Nanobody variants against a Weissella DUF1617 family protein

The target, a DUF1617 family protein from Weissella: MKLKNYQIYMIGNYLQSLTLPAQVSRAKSKLIAKMNDVLRDQHDDEQELLNQFNATKTDQGWDFGTVENKQAYEVELDKLKSEIVVISISEYPTLEQALKDYFKTYDGDIAPEYADVFDAFYDALEIEENEEN

The starting nanobody: EVQLVESGGGVVQPGRSLRLSCAASGFIFIFYIMSWVRQAPGKGLEWIGDILYFGLIFYNPSLKSLVTISRDDSTNTLYLQMNSLRAEDTAIYYCAKLKYPGGGSRDLWGKGTLVTVSS

Co-folded model of the target and the binder:
């Protein structure tokens, strides 16, 4: 699955909210484990970025000292959030297929806040089995 | 109005435990990463940990054995459990909300609650 960093949190949030059949739940657990590794790396990178820009807490949020320093931080933060990450459970082919089969015919309601995230997840599963090469 | 209000601070003896609370209002609590940060007298901010939706939690490695972060999404409340408190745990403790669902800087802060650990 190819996803942007900023999508990982909401996909994990969505998946953990679902009641799933046993094999699909196992597939979800394997996928969540990999998403948690990505979330850990992202979190560490964001903390390091704040440290690199010497951000200090104020009553109005974070102080970067200058407008130029804050703008530089925001550019780097946007780069981190826009990075593409590859996530796969293909080492579990039966579970991966169970996950794809379940969502192929998924007809549950999607809350508006999850709509874009669900579409990204659905497309990233490659449920249409990739166009043949 | 978007607000975070910390409570549960006070004077406590070394070796005791304390639970801090953070009441949240004005936003969809379950969509946001919540954070605990502290500031000891004369020191910079020290990150304690972040809690994601459904209990994925990232701790400062130096504090991981001393604290437990939890959240109750039904009451929009964030918790910090601190055990075996020491004098060096004396600080103002802040809760914070990350700016976006899934990340960003900490853009909303409470006023803090003072914890004093002394004999």
């Amino acid at each position: 699955m190819k996803l942007k960093n900023y999508q990982i949190y909401m996909i994990g949030n969505y998946l953990q909210s679902l009641t799933l059949p046993a094999q699909v739940s196992r597939a979800k657990s394997k996928l969540i484990a990999k998403m948690n590794d990505v979330l850990r790396d992202q979190h560490d990178d964001e903390q390091e970025l704040l440290n690199q820009f010497n951000a200090t807490k104020t009553d109005q949020g974070w102080d970067f000292g200058t407008v130029e320093n804050k703008q530089a931080y925001e550019v780097e933060l946007d780069k981190l959030k826009s990075e593409i990450v590859v996530i796969s459970i293909s080492e579990y082919p039966t579970l991966e297929q169970a996950l794809k089969d379940y969502f192929k015919t998924y007809d549950g309601d999607i809350a508006p806040e999850y709509a874009d995230v669900f579409d990204a997840f659905y497309d990233a599963l490659e449920i249409e089995e990739n166009e043949e090469n | 109005e978007v607000q975070l209000v910390e409570s549960g601070g006070g004077v406590v003896q070394p070796g005791r435990s304390l639970r801090l609370s953070c009441a949240a209002s004005g936003f969809i609590f379950i969509f946001y990463i919540m954070s605990w940060v502290r500031q000891a007298p004369g020191k910079g901010l020290e990150w304690i940990g972040d809690i994601l939706y459904f209990g994925l939690i990232f701790y400062n490695p130096s504090l991981k054995s001393l604290v437990t972060i939890s959240r109750d999404d039904s009451t929009n409340t964030l918790y910090l459990q601190m055990n075996s408190l020491r004098a060096e745990d004396t600080a103002i403790y802040y809760c914070a909300k990350l700016k976006y669902p899934g990340g960003g800087s900490r853009d909303l802060w409470g006023k803090g609650t003072l914890v004093t650990v002394s004999s």

The site was mostly helical. On the nanobody, CDR2 lay against target Tyr9, Asn13, Gln16 and the stretch from Asn36 to His43, while CDR1 reached target Tyr9, Met10, Glu113 and Tyr114. CDR3 touched target Met10 and the loop residue Trp62, and the framework met target His43 and Lys57. Numbering runs sequentially along each chain and follows no antibody scheme.

Every structure and binding outcome here came from computation, with no experiment behind it. Each mutant was made by substituting binder residues in the best design so far, and was compared with that design.

(1) The pair p.Leu52Val and p.Gly102Asn was a predicted loss for binding. Binder Leu52 had rested against target Tyr9 and Leu39, while Gly102 in CDR3 had only grazed target Tyr9 and Gln42. The shorter valine may have loosened a hydrophobic contact, but the mutant could not be placed reliably, and either substitution could have been responsible.

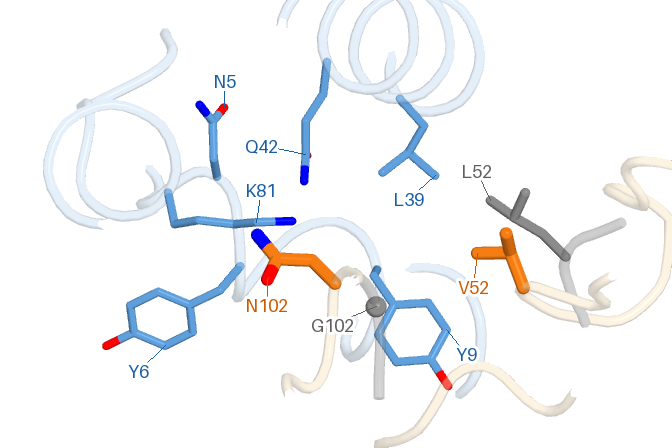
Substitutions p.Leu52Val and p.Gly102Asn, with old side chains in gray, new ones in orange, and target residues including Tyr9, Leu39 and Gln42 in blue. In every panel, a dashed line is a polar contact in that particular model; the description keeps to bonds found in a majority of the models.

(2) Two changes were made in CDR2: p.Leu52Arg and p.Tyr53Leu. The computed outcome for binding was a decline. Binder Tyr53 had leaned on target Asn13 and hydrogen-bonded through its backbone to target Tyr9. No dependable pose emerged, though a charged arginine would plausibly fit poorly where leucine had met nonpolar surface.

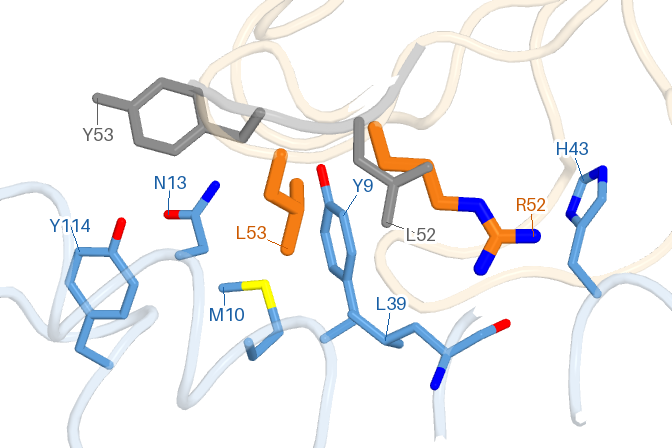
Substitutions p.Leu52Arg and p.Tyr53Leu, laid onto the earlier pose near target Tyr9, Asn13 and Leu39.

(3) Together, p.Phe58Asn and p.Pro101Val weakened predicted binding. Binder Phe58 had lain against target Arg40 and His43, and binder Pro101 against target Met10. Losing either the aromatic face or proline's rigidity could have mattered, but the mutant's position was too uncertain to tell.

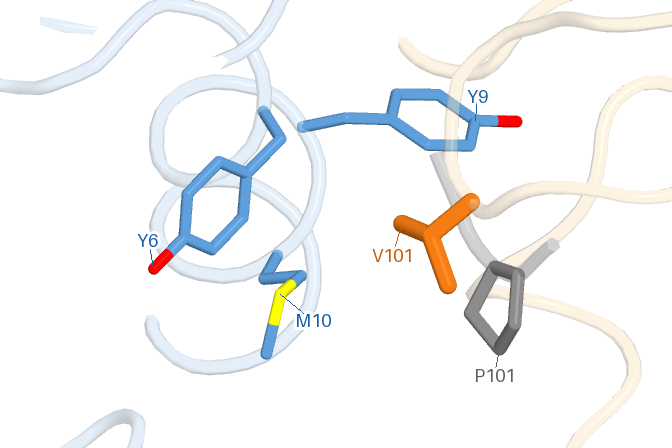
Substitution p.Pro101Val beside target Tyr6, Tyr9 and Met10.

(4) For p.Leu56Asp, the modelled effect on binding was unfavorable. Leu56 in CDR2 had nestled against target Asn36 and Leu39. The aspartate's contacts could not be established, but a short, charged side chain probably made a poor partner for the target's leucine.

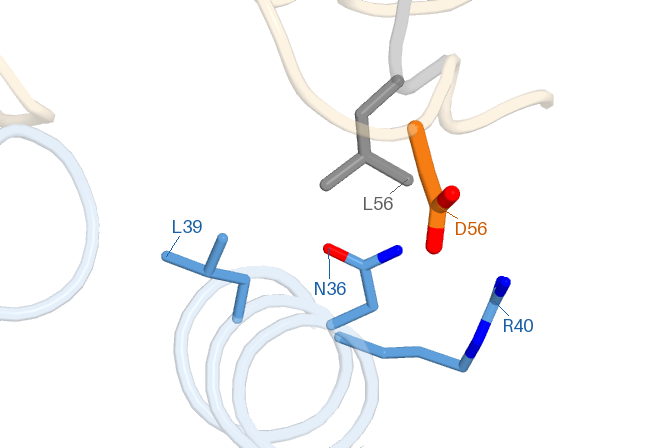
Substitution p.Leu56Asp, overlaid on the earlier pose with target Asn36, Leu39 and Arg40.

(5) Combining p.Phe31Ser with p.Pro101Ile was a loss for predicted binding. Phe31 in CDR1 had covered target Met10, Glu113 and Tyr114, sharing the methionine with binder Pro101. The mutant lacked a trustworthy pose, perhaps because both partners of that methionine changed at once.

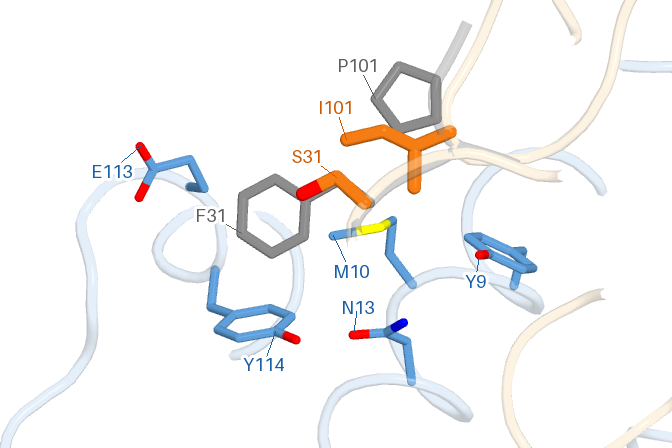
Substitutions p.Phe31Ser and p.Pro101Ile, set on the earlier pose beside target Met10, Glu113 and Tyr114.

(6) The binder next received p.Phe31Trp and p.Phe58Pro, and predicted binding declined. The phenylalanines had served separate target patches, around Met10 and His43. Tryptophan may have been too bulky, or proline may have distorted the CDR2 backbone; without a reliable structure, both remained guesses.

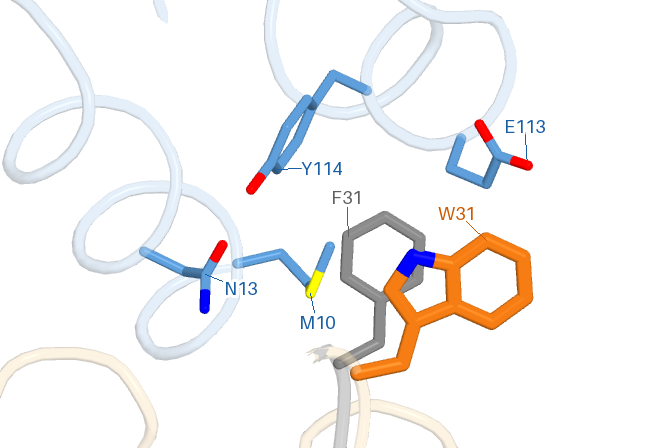
Substitution p.Phe31Trp, superimposed on the earlier pose near target Met10, Glu113 and Tyr114.

(7) Introducing p.Tyr32Ile and p.Arg106Gln weakened computed binding. Binder Tyr32 had only brushed target Tyr9, whereas Arg106 in CDR3 had lain against target Trp62. Arginine pairs well with aromatic rings, so its removal was a plausible cause, but the substitutions were not separated and the new contacts were uncertain.

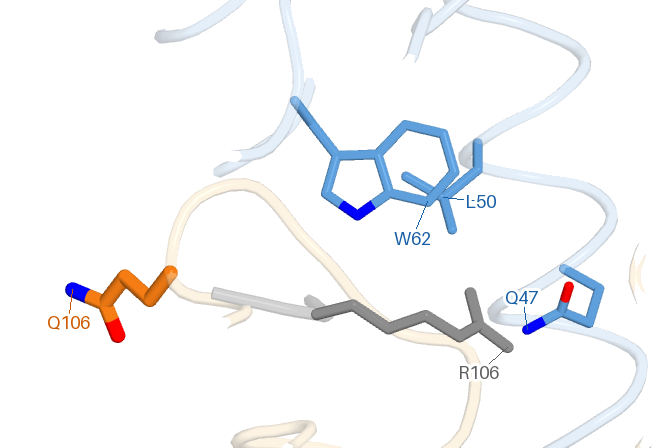
Substitution p.Arg106Gln, laid onto the earlier pose with target Gln47, Leu50 and Trp62.

(8) The predicted effect of p.Gly104His was unfavorable for binding. Gly104 in CDR3 had sat just within reach of target Glu46 and Leu77. The mutant found no convincing placement, possibly because the loop needed glycine's small size or backbone freedom.

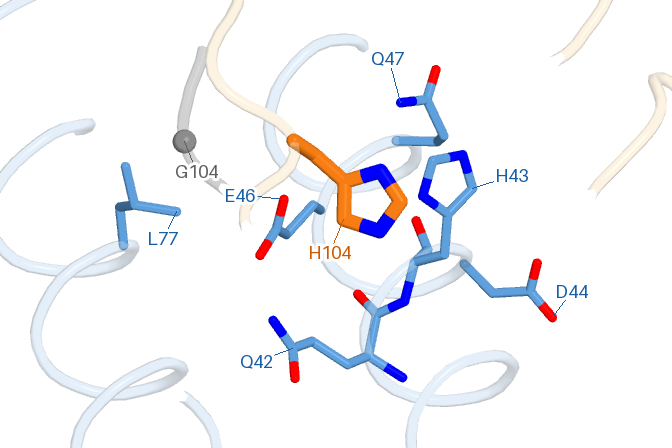
Substitution p.Gly104His, overlaid on the earlier pose near target His43, Glu46 and Leu77.

(9) The pair p.Asp50Thr and p.Ser105Thr was a modelled loss for binding. Binder Asp50 had touched and hydrogen-bonded to target His43, while binder Ser105 had scarcely reached target Trp62 and Tyr73. Removing the carboxylate may have deprived the histidine of a good partner, although the resulting pose was too doubtful to show it.

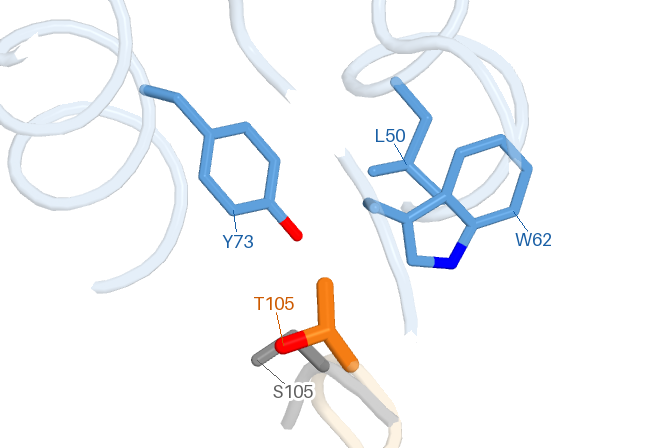
Substitution p.Ser105Thr beside target Leu50, Trp62 and Tyr73.

(10) Two changes were made, p.Asp50Ser and p.Tyr100Asp, and the expected outcome for binding was a decline. Target His43 again lost its aspartate partner, while binder Tyr100 had made only glancing contact with target Lys81. An acid near that lysine might have seemed attractive, but no credible pose supported a salt bridge. The starting nanobody remained the best design so far.

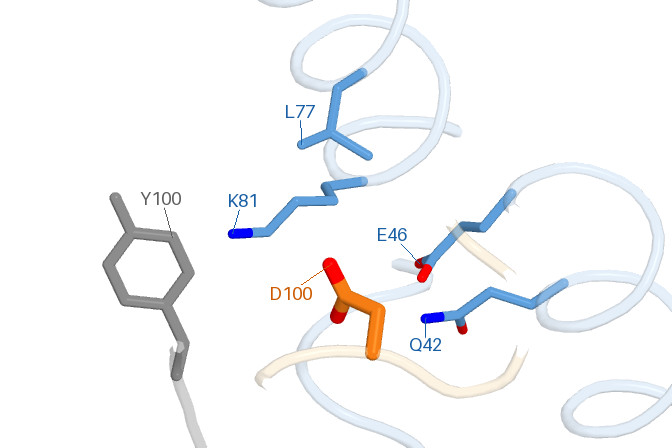
Substitution p.Tyr100Asp, set on the earlier pose with target Glu46, Leu77 and Lys81.

(11) On its own, p.Leu56Arg weakened predicted binding. Leucine's fit against target Asn36 and Leu39 gave way to an unresolved arrangement. Since both charges had now fared poorly here, the likelier explanation was the loss of a hydrophobic side chain, beyond any repulsion from target Arg40.

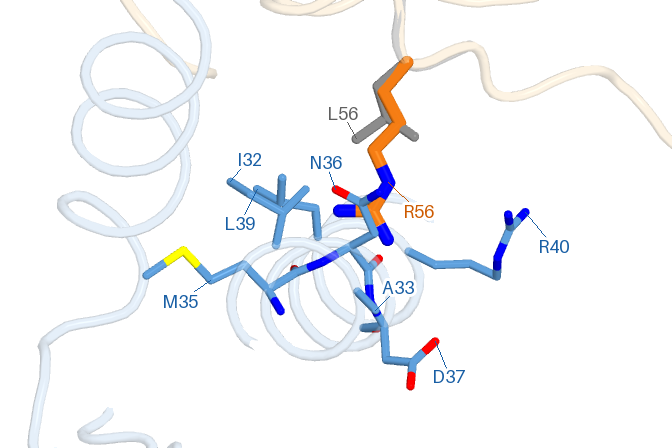
Substitution p.Leu56Arg, superimposed on the earlier pose near target Asn36, Leu39 and Arg40.

(12) For p.Ser105Met, the predicted effect on binding was strongly favorable. Where serine had hardly reached target Trp62 and Tyr73, methionine settled against both and against target Phe64. Its long, flexible side chain probably bridged the gap between CDR3 and this aromatic cluster. This mutant became the best design so far.

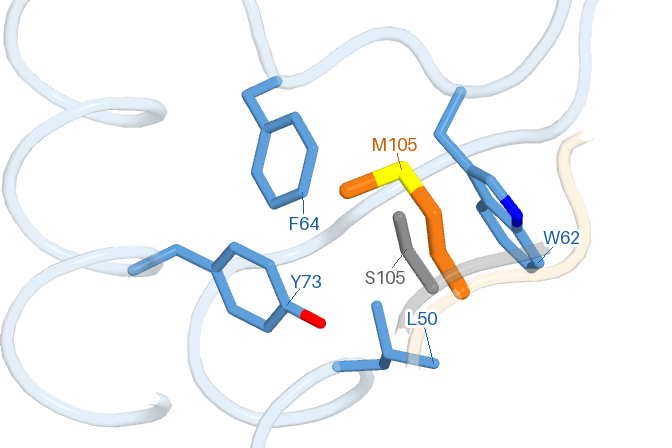
Substitution p.Ser105Met among target Leu50, Trp62, Phe64 and Tyr73.

(13) On that background, p.Arg106Ile was a computed loss for binding. The backbone of binder Arg106 had hydrogen-bonded to target Trp62, whereas isoleucine only skimmed target Lys57 and Trp62. The branched side chain may have shifted the loop. A new contact between binder Leu56 and target Arg40 did not compensate, and the arginine stayed.

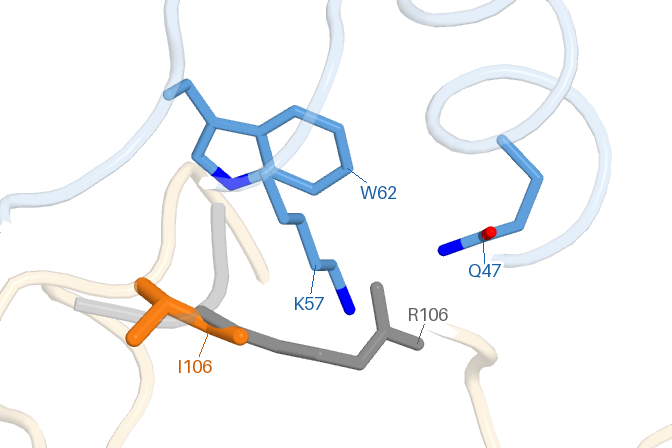
Substitution p.Arg106Ile beside target Gln47, Lys57 and Trp62.

(14) The binder then received p.Tyr53Ser and p.Met105Glu, and the predicted outcome for binding was an improvement. Binder Ser53 gave up tyrosine's packing against target Asn13 and Gln16, kept its backbone bond to target Tyr9, and added side-chain hydrogen bonds to target Tyr9 and Asn13. Binder Glu105 lost target Phe64 but still lay against Trp62 and now hydrogen-bonded to Tyr73. Elsewhere, binder Tyr100 came to rest on target Leu77. The new hydrogen bonds may have outweighed the lost packing, though neither substitution could be credited alone. Both were carried forward.

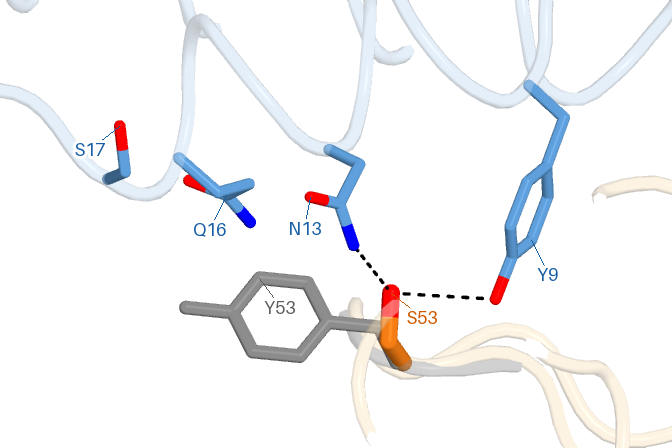
Substitution p.Tyr53Ser beside target Tyr9, Asn13, Gln16 and Ser17.

(15) Together, p.Ile30Ser and p.Phe54Gln left predicted binding about unchanged. Binder position 30 kept its hydrogen bond to target Asn13, made through the backbone. Binder Gln54 preserved phenylalanine's packing against target Tyr9, Gly12 and Gln16 but lost that against Asn13 and Leu39. In exchange, it hydrogen-bonded to the backbone of target Tyr9 and, through its own backbone, to target Gln16. Binder Asp50 also gained packing against target His43. These trades apparently balanced, and neither substitution was kept.

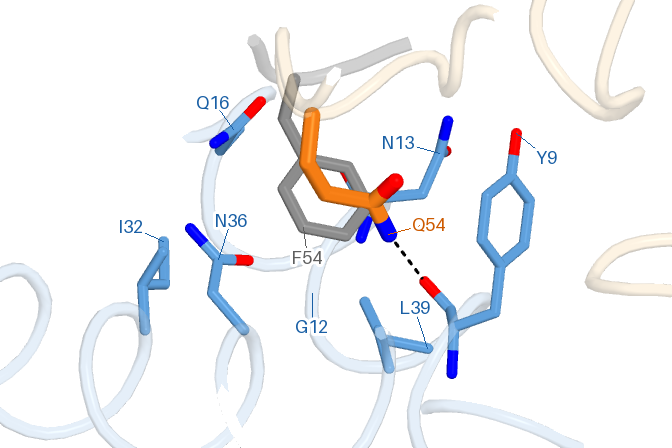
Substitution p.Phe54Gln among target Tyr9, Gly12, Asn13, Gln16 and Leu39.

The best design overall was mutant 14: EVQLVESGGGVVQPGRSLRLSCAASGFIFIFYIMSWVRQAPGKGLEWIGDILSFGLIFYNPSLKSLVTISRDDSTNTLYLQMNSLRAEDTAIYYCAKLKYPGGGERDLWGKGTLVTVSS

It differed from the start by p.Tyr53Ser and p.Ser105Glu and ranked far higher in predicted binding, with an interface modelled at moderate confidence.

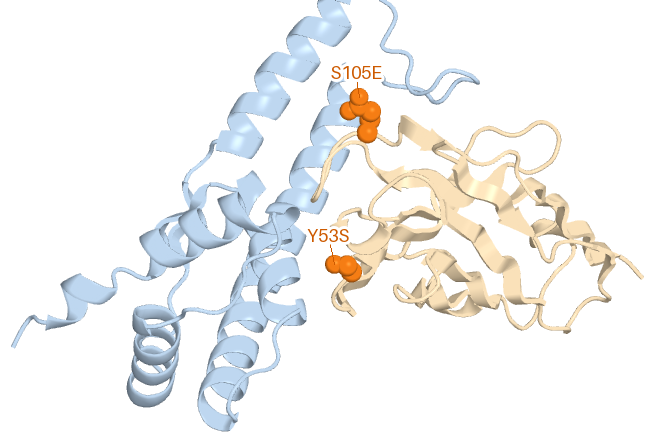
The whole final complex, with the target in pale blue, the binder in pale orange, and binder Ser53 and Glu105 as orange spheres.

What did this target want from a binder? Most clearly, the predictions favored a long side chain at binder position 105, able to reach target Trp62 and Tyr73. Methionine served, as did glutamate when paired with a hydrogen-bonding serine at binder position 53. The favored design also kept hydrophobic or aromatic side chains along the helices: binder Phe31 and Pro101 at target Met10, binder Leu52 at target Tyr9 and Leu39, and binder Leu56 and Phe58 along target Asn36 to His43. Binder Asp50 supplied a hydrogen bond to that histidine. Most of those positions were changed only in pairs, so their individual importance remained uncertain, while binder positions 30 and 54 jointly tolerated polar replacements. The single substitutions gave the firmest cautions: in the binder, the predictions disfavored either charge at 56, histidine in place of Gly104, and isoleucine in place of Arg106.